# Nanobody substitutions against a Bacteroidota polyketide cyclase family protein

The target was a Bacteroidota protein of the polyketide cyclase / dehydrase and lipid transport family.

Target sequence: MKPINNSAPVKAEKSIIINSDIDKVWQILTDIDNWSNWNSDISKSKINGEIRKAQTFDWKTGGTKLHSEIHTYNPKNKFGWTGKVLGVYAIHNWNLTETENGTTVLVAESMEGFLAKLFRKSFQKTLENGMTNWLELMKKECEK

Starting nanobody, numbered sequentially: EVQLVESGGGLVQAGGSLRLSCVASGIGFSLPFMAWYRQPPGNERDWVATINGDEAKGADSVKGRFTVSRDNAKNTLYLQMNSLEPEDTATYYCWDFMEDIWGQGTLVTVSS

The predicted pose of the binder on its target:
């Protein structure tokens, strides 16, 4: 799995416990075309072919339009992508671990590039708020 | 959808001033995070200045001479250019970070 950049000016890691089996959590997480139906921060999302390593997807989150490439697709375990826009390079990683009564979801992201350095505080706040919202919305969708 | 149109370019003498405008229109356009870039003749596009929310920052080469600002009521981004030098000659582009779109550019020519 491509690790996040621990030296990046912007980075965060958060986790949540979801009271749902790992198969369902994995399906909700990796069904990119459906993200906008349950995650209110995502207004558009479209995978550009079959989900696999090196496949790309296009999406819009928090008002920001993004093009991303999957670097890791290990079913029911690890899912990760890179995102690039002028001045920002991001690594976004998900790890799922089965527990007795549910699934632990860990998300980690790093952002680097001249705009991430330039607007570090704003990007950090947006990242942390966005992760919290993503995890809480995923938990809600999975536990229906 | 979102369109960016620059204006205000032209010929100006060294030491002069010029104000560029970038009007944003369309569904889903974003004003909070926008930038100016410039492409000198025969060269790559270089960063000039960026505004994110109320925070503006600019390249060292234009610091103190160029100011980026915006008027949200008019959906317009501005670049105020003072103390212009011949090296500032370029096509100036505005860019919307969130939509990842560019305007068509406006030419600024600074004569010695």
């Amino acid at each position: 799995m491509k690790p996040i950049n621990n030296s990046a000016p912007v980075k965060a890691e958060k986790s949540i416990i979801i009271n749902s089996d790992i198969d369902k959590v994995w399906q909700i997480l990796t069904d990119i075309d459906n993200w906008s139906n349950w995650n209110s921060d995502i207004s558009k999302s479209k995978i550009n072919g079959e989900i696999r390593k090196a496949q790309t997807f296009d999406w819009k989150t928090g008002g920001t339009k993004l093009h991303s490439e999957i670097h890791t697709y290990n079913p029911k375990n690890k899912f990760g992508w890179t995102g690039k826009v002028l001045g920002v390079y991001a690594i976004h990683n998900w790890n799922l671990t089965e527990t007795e009564n549910g699934t632990t979801v860990l998300v980690a992201e790093s952002m680097e590039g001249f705009l991430a350095k330039l607007f570090r505080k704003s990007f950090q706040k947006t990242l942390e708020n966005g992760m919290t919202n993503w995890l809480e919305l995923m938990k809600k969708e999975c536990e229906k | 959808e979102v369109q960016l149109v620059e204006s205000g370019g032209g010929l100006v003498q060294a030491g002069g001033s010029l104000r560029l405008s970038c009007v944003a229109s369309g569904i889903g356009f974003s004003l909070p995070f926008m930038a100016w870039y410039r492409q000198p003749p025969g060269n790559e596009r270089d960063w000039v200045a960026t505004i994110n929310g109320d925070e503006a920052k600019g390249a060292d080469s234009v610091k103190g001479r160029f100011t980026v600002s915006r008027d949200n009521a008019k959906n317009t981004l501005y670049l105020q250019m003072n103390s212009l030098e011949p090296e500032d000659t370029a096509t100036y582009y505005c860019w919307d970070f969130m939509e990842d779109i560019w305007g068509q550019g406006t030419l600024v020519t600074v004569s010695s």

All structures here were computed, so every effect on binding is a prediction rather than a measurement.

1. For the F97A variant, we'd expect binding to be far weaker than that of the starting design, our first baseline. In the binder's CDR3, F97 had packed against target T64, V85, V88 and L115, bridging strands and a helix. With alanine there was no reliable pose, suggesting that the ring anchored the complex.

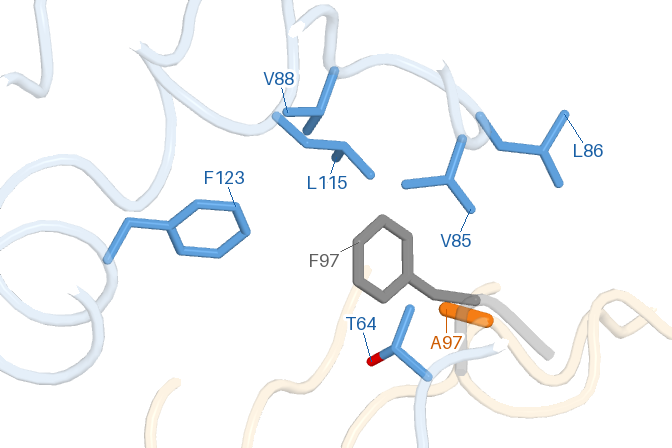
F97A near target T64, V85, V88 and L115, with the old side chain gray, the new one orange and target residues blue. Throughout, dashed lines are the polar contacts of just the one model drawn; the text goes by what most predictions agree on, which may be fewer bonds.

2. Variant D100Q was predicted to be strongly affinity-enhancing. This CDR3 position kept its contact with target V85, while glutamine added a hydrogen bond to the backbone of target L86, plausibly because it is longer than aspartate and can act as a donor. Binder E99 also gained a salt bridge to target K65. This became the baseline.

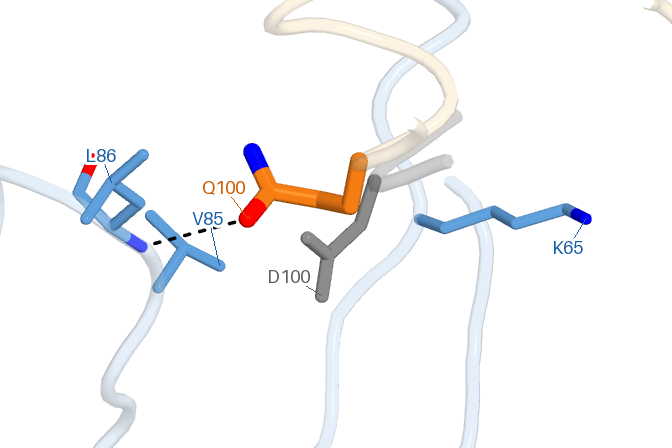
D100Q beside target K65, V85 and L86.

3. Our calculations indicated that N52L+M98H favored complex formation. In CDR2, leucine gave up asparagine's hydrogen bond to target S122 but stayed against F119, a suitably nonpolar partner. In CDR3, histidine kept the backbone pairing with target K65 and added packing and a hydrogen bond to T64. Both substitutions were carried forward, their separate contributions unresolved.

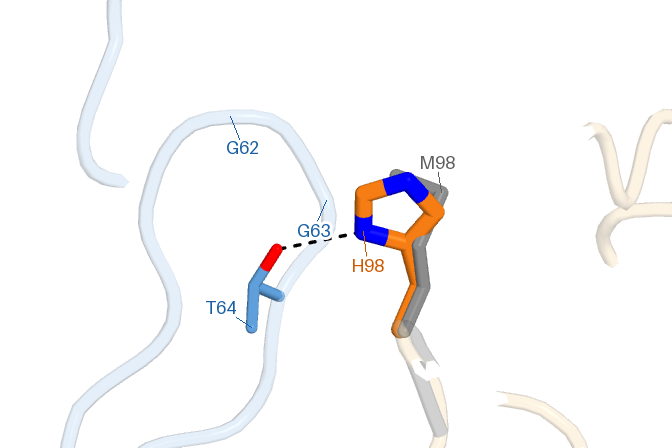
M98H beside target G62, G63 and T64.

4. Relative to the baseline, F97G+Q100R was predicted to bind far worse. Binder F97 had occupied its hydrophobic site and Q100 had lain against target K65 and V85, but this variant could not be placed with confidence. Given F97A, losing the ring was probably enough, which left arginine's effect unknown.

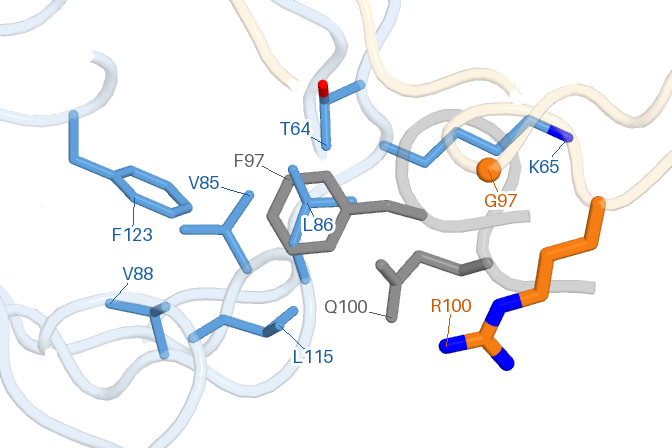
F97G+Q100R with target T64, K65, V85, V88 and L115.

5. For the F33L+T50I variant, we'd expect binding to be stronger than the baseline's. In CDR1, leucine retained target L115 and F123 but let go of F119. In CDR2, isoleucine reached target F114 and L115 as well as threonine's partner F119. Better nonpolar coverage of the helix may have outweighed the loss of binder E99's salt bridge to target K65, and binder Q100 also regained its bond to target L86. The pair entered the baseline together.

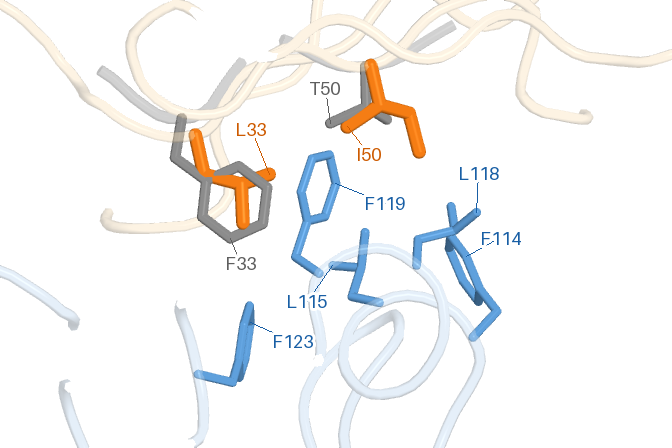
F33L+T50I against target F114, L115, F119 and F123.

6. Variant K57R+F97R was predicted to be sharply affinity-lowering. Binder R57, in CDR2, added a contact with target L118, but R97 abandoned the phenylalanine's partners and touched only target F123. A charged group was probably a poor match for that largely nonpolar site, and new hydrogen bonds elsewhere did not compensate.

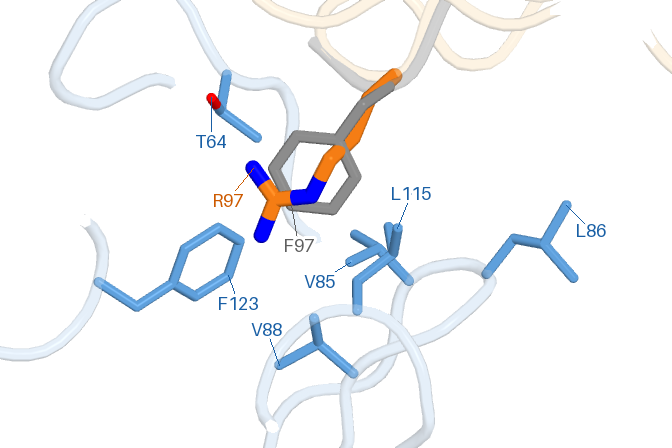
F97R with target T64, V85, V88, L115 and F123.

7. Our calculations indicated that E99Y strongly disfavored complex formation. The CDR3 glutamate had formed a salt bridge with target K60, whereas tyrosine found no lasting partner. Binder W95 also came away from target L86 and L115, so the charge pair may have helped position the whole loop.

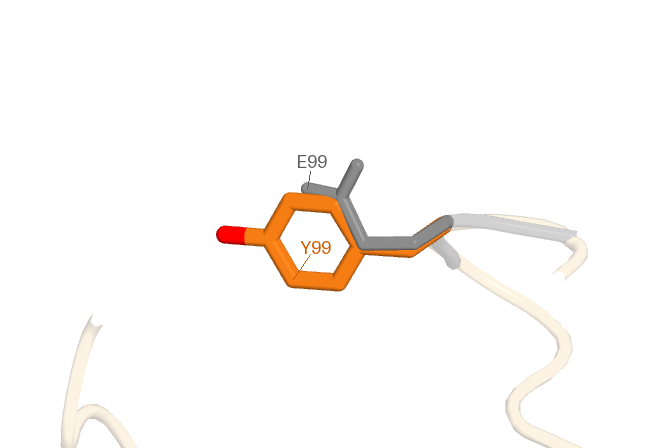
E99Y, with the old binder superimposed on the new pose and no target residue near enough to draw.

8. Relative to the baseline, L33Y+L52I was expected to bind much worse. Binder I52 kept target F119 and F123 and gained a backbone hydrogen bond to S122. Binder Y33, however, lost leucine's packing against target L115 and F123 and only grazed T126, making the bulkier, more polar tyrosine the likelier cause.

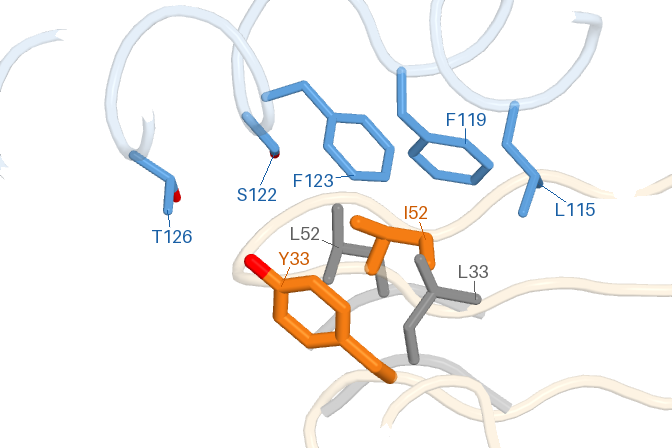
L33Y+L52I with target L115, F119, S122, F123 and T126.

9. For the F97T variant, we'd expect much weaker binding than the baseline's. Threonine merely brushed target T64 and K65, apparently too small and polar to replace the ring. Binder W95 lost target L115, and the hydrogen bonds from binder H98 to target T64 and binder Q100 to target L86 disappeared.

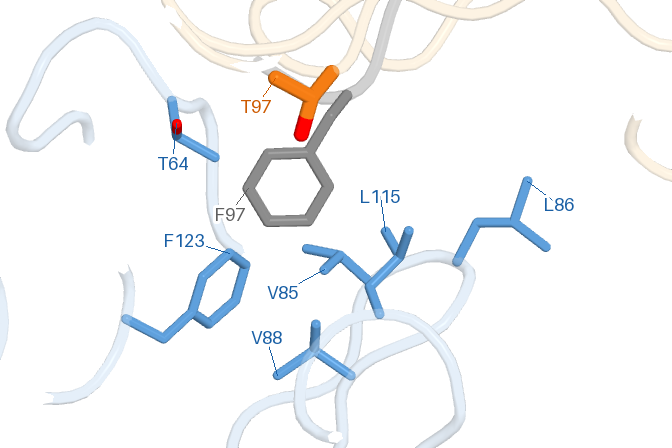
F97T with target T64, V85, V88 and L115.

10. Variant E55Q+E99D was predicted to be affinity-preserving. In CDR2, glutamine stayed against target F119 and added a hydrogen bond to S122. Binder D99 maintained the salt bridge to target K60, suggesting that charge mattered more there than side-chain length. The baseline was left unchanged.

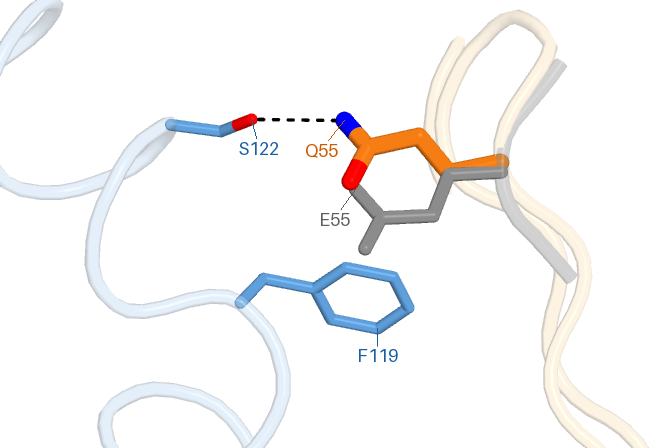
E55Q beside target F119 and S122.

11. Our calculations indicated that L52F+W95M heavily disfavored complex formation. Binder F52 added packing against target S122, but at the base of CDR3, methionine held only target L86 where tryptophan had also reached L115. Binder L33 lost target L115 too, and binder F97 lost target V88. Either substitution could have disturbed this hydrophobic cluster.

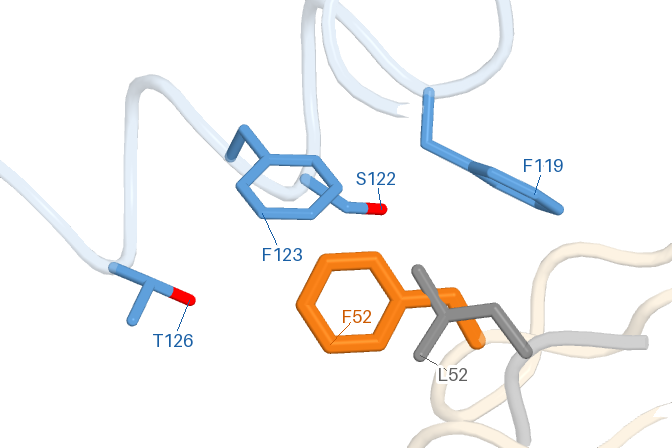
L52F beside target F119, S122, F123 and T126.

12. Relative to the baseline, W95F alone was predicted to bind far worse. Like methionine, phenylalanine kept target L86 but missed L115, while binder F97 slipped off target T64 and V85. An aromatic ring was evidently not sufficient; the larger indole probably both spanned the site and supported its neighbors.

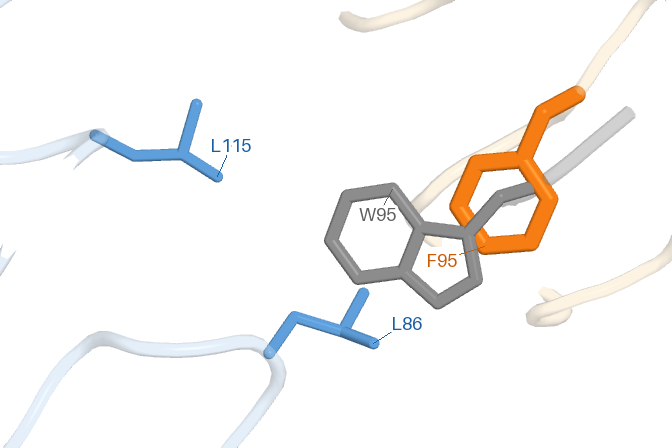
W95F with target L86 and L115.

13. For the L33N+F97Y variant, we'd expect binding to fall far below the baseline's. Binder N33 made no persistent contact in place of leucine's packing. Binder Y97 kept target L115 and picked up L86 but left T64, V85 and V88. Both substitutions brought polar groups to nonpolar surfaces, so the cost of the tyrosine hydroxyl could not be isolated.

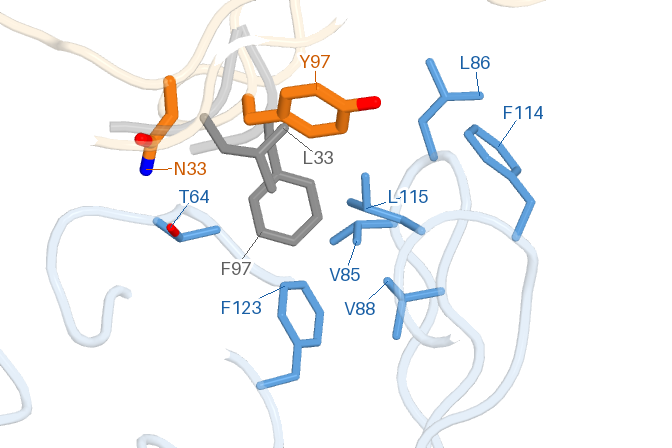
L33N+F97Y with target T64, V85, L86, V88, L115 and F123.

14. Variant F29A+S30N came out as affinity-preserving in the predictions. Neither CDR1 position engaged the target consistently before or after, which probably explains why even the loss of a phenylalanine was tolerated. The pair was not carried forward.

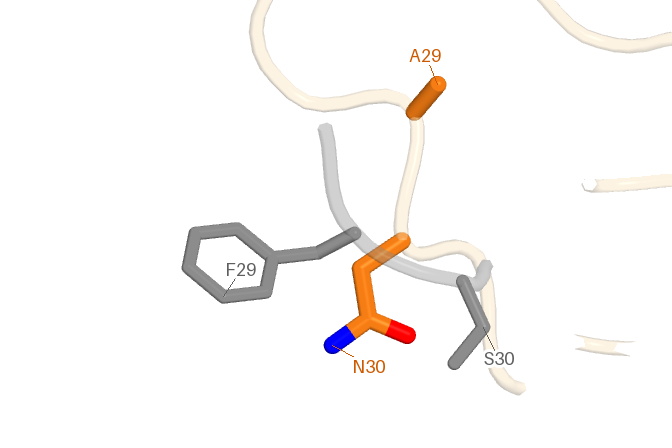
F29A+S30N, with the old binder superimposed on the new pose and no target residue near enough to draw.

15. Our calculations indicated that L33S strongly disfavored complex formation. Serine lost leucine's contacts with target L115 and F123, and binder F97 lost target V88. This single substitution supported what the tyrosine and asparagine variants had suggested, that binder position 33 needed a nonpolar side chain able to reach this patch.

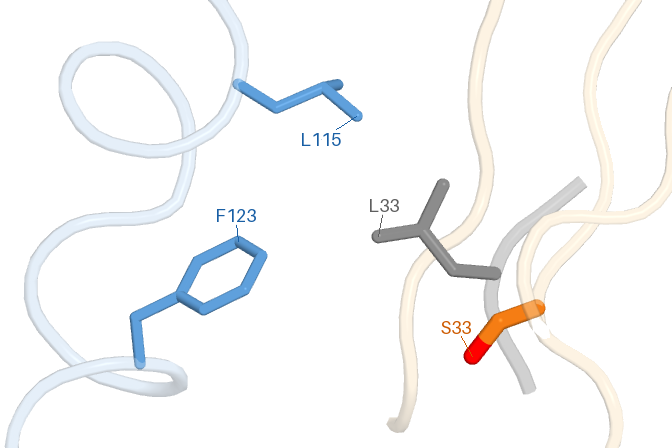
L33S with target L115 and F123.

16. Relative to the baseline, E55L+Q100H was expected to bind about the same. Binder L55 still lay against target F119. Binder H100 kept target V85 and hydrogen-bonded to the backbone of K65 instead of L86, while binder E99 recovered its salt bridge to target K65. The exchange seemed roughly even, and the baseline stood.

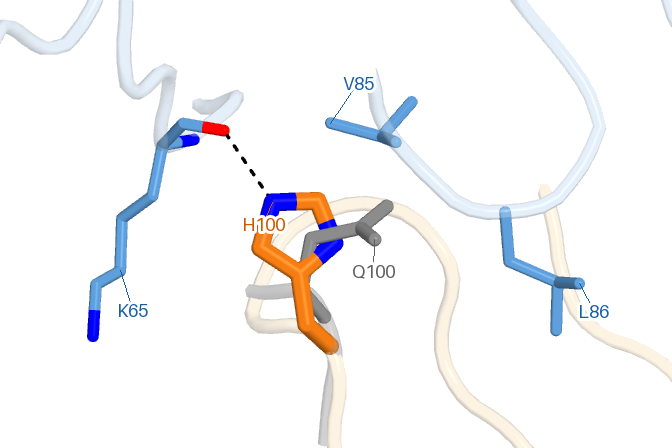
Q100H beside target K65, V85 and L86.

17. For the E55M+Q100V variant, we'd expect far weaker binding than the baseline's. No dependable pose emerged, so there were no new contacts to explain the result. Since binder position 55 had accepted glutamine and leucine in other pairs, suspicion fell on valine, whose short, branched side chain could not reproduce glutamine's hydrogen bond to target L86.

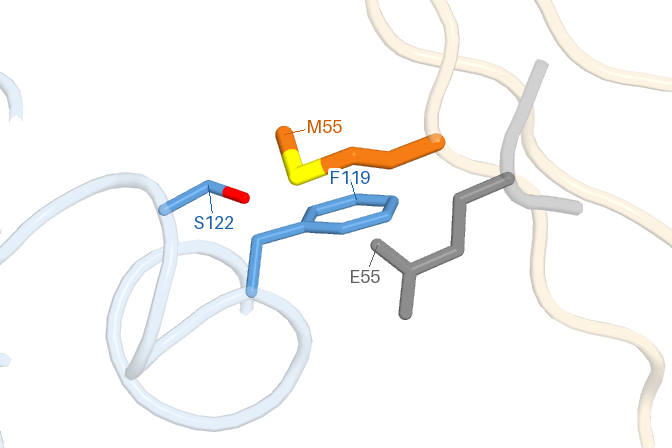
E55M with target F119 and S122.

18. Variant I50L+E55L was predicted to be markedly affinity-lowering. Binder L55 kept target F119, as it had when tolerated earlier. Binder L50 retained target L115 and F119 but lost F114, and binder L33 lost target L115. Isoleucine's branching probably fitted the helix better, though I50L was not examined alone.

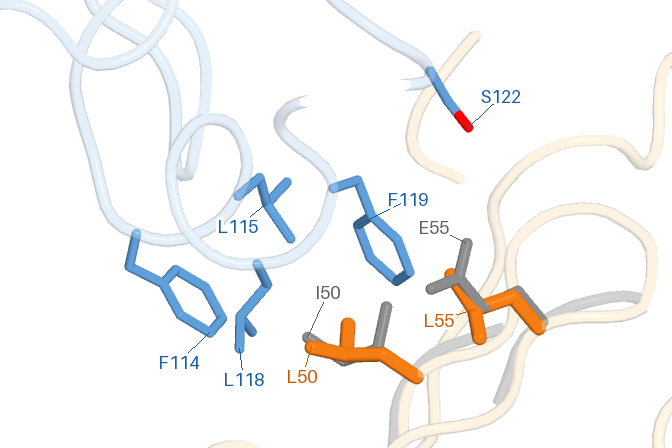
I50L+E55L with target F114, L115, L118, F119 and S122.

The best design was variant 5, carrying F33L+T50I+N52L+M98H+D100Q. It had a confidently modeled interface and was predicted to bind far better than the starting nanobody.

Final sequence: EVQLVESGGGLVQAGGSLRLSCVASGIGFSLPLMAWYRQPPGNERDWVAIILGDEAKGADSVKGRFTVSRDNAKNTLYLQMNSLEPEDTATYYCWDFHEQIWGQGTLVTVSS

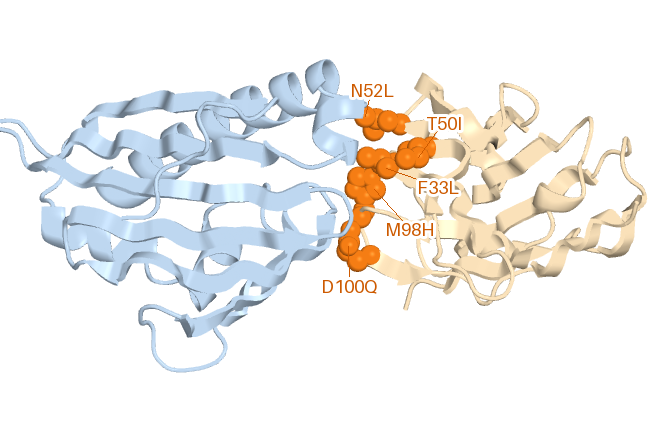
The final complex, with the target pale blue, the binder pale orange and side chains that differ from the start as orange spheres.

The predictions favor a binder that closely fits the target's hydrophobic surface, from V85, L86 and V88 across to F114, L115, F119 and F123. On the binder, single substitutions give the clearest support to phenylalanine at 97, tryptophan at 95 and a nonpolar residue such as leucine at 33. Binder I50 and L52, each introduced in a pair, extend that surface. Framework residues Y37, W47 and W102 also pack against the target but were never varied.

Around this core, the predictions favor an acidic residue at binder position 99 to meet target K60, and glutamine or perhaps histidine at 100 to bond with the target backbone. Histidine suits binder position 98, bonding to target T64 while preserving the backbone pairing with K65. Binder positions 29, 30 and 55 appear more permissive. The changes to avoid are small or polar side chains at 33 and 97, a smaller residue at 95 and loss of the charge at 99, and probably also leucine at 50 and valine at 100.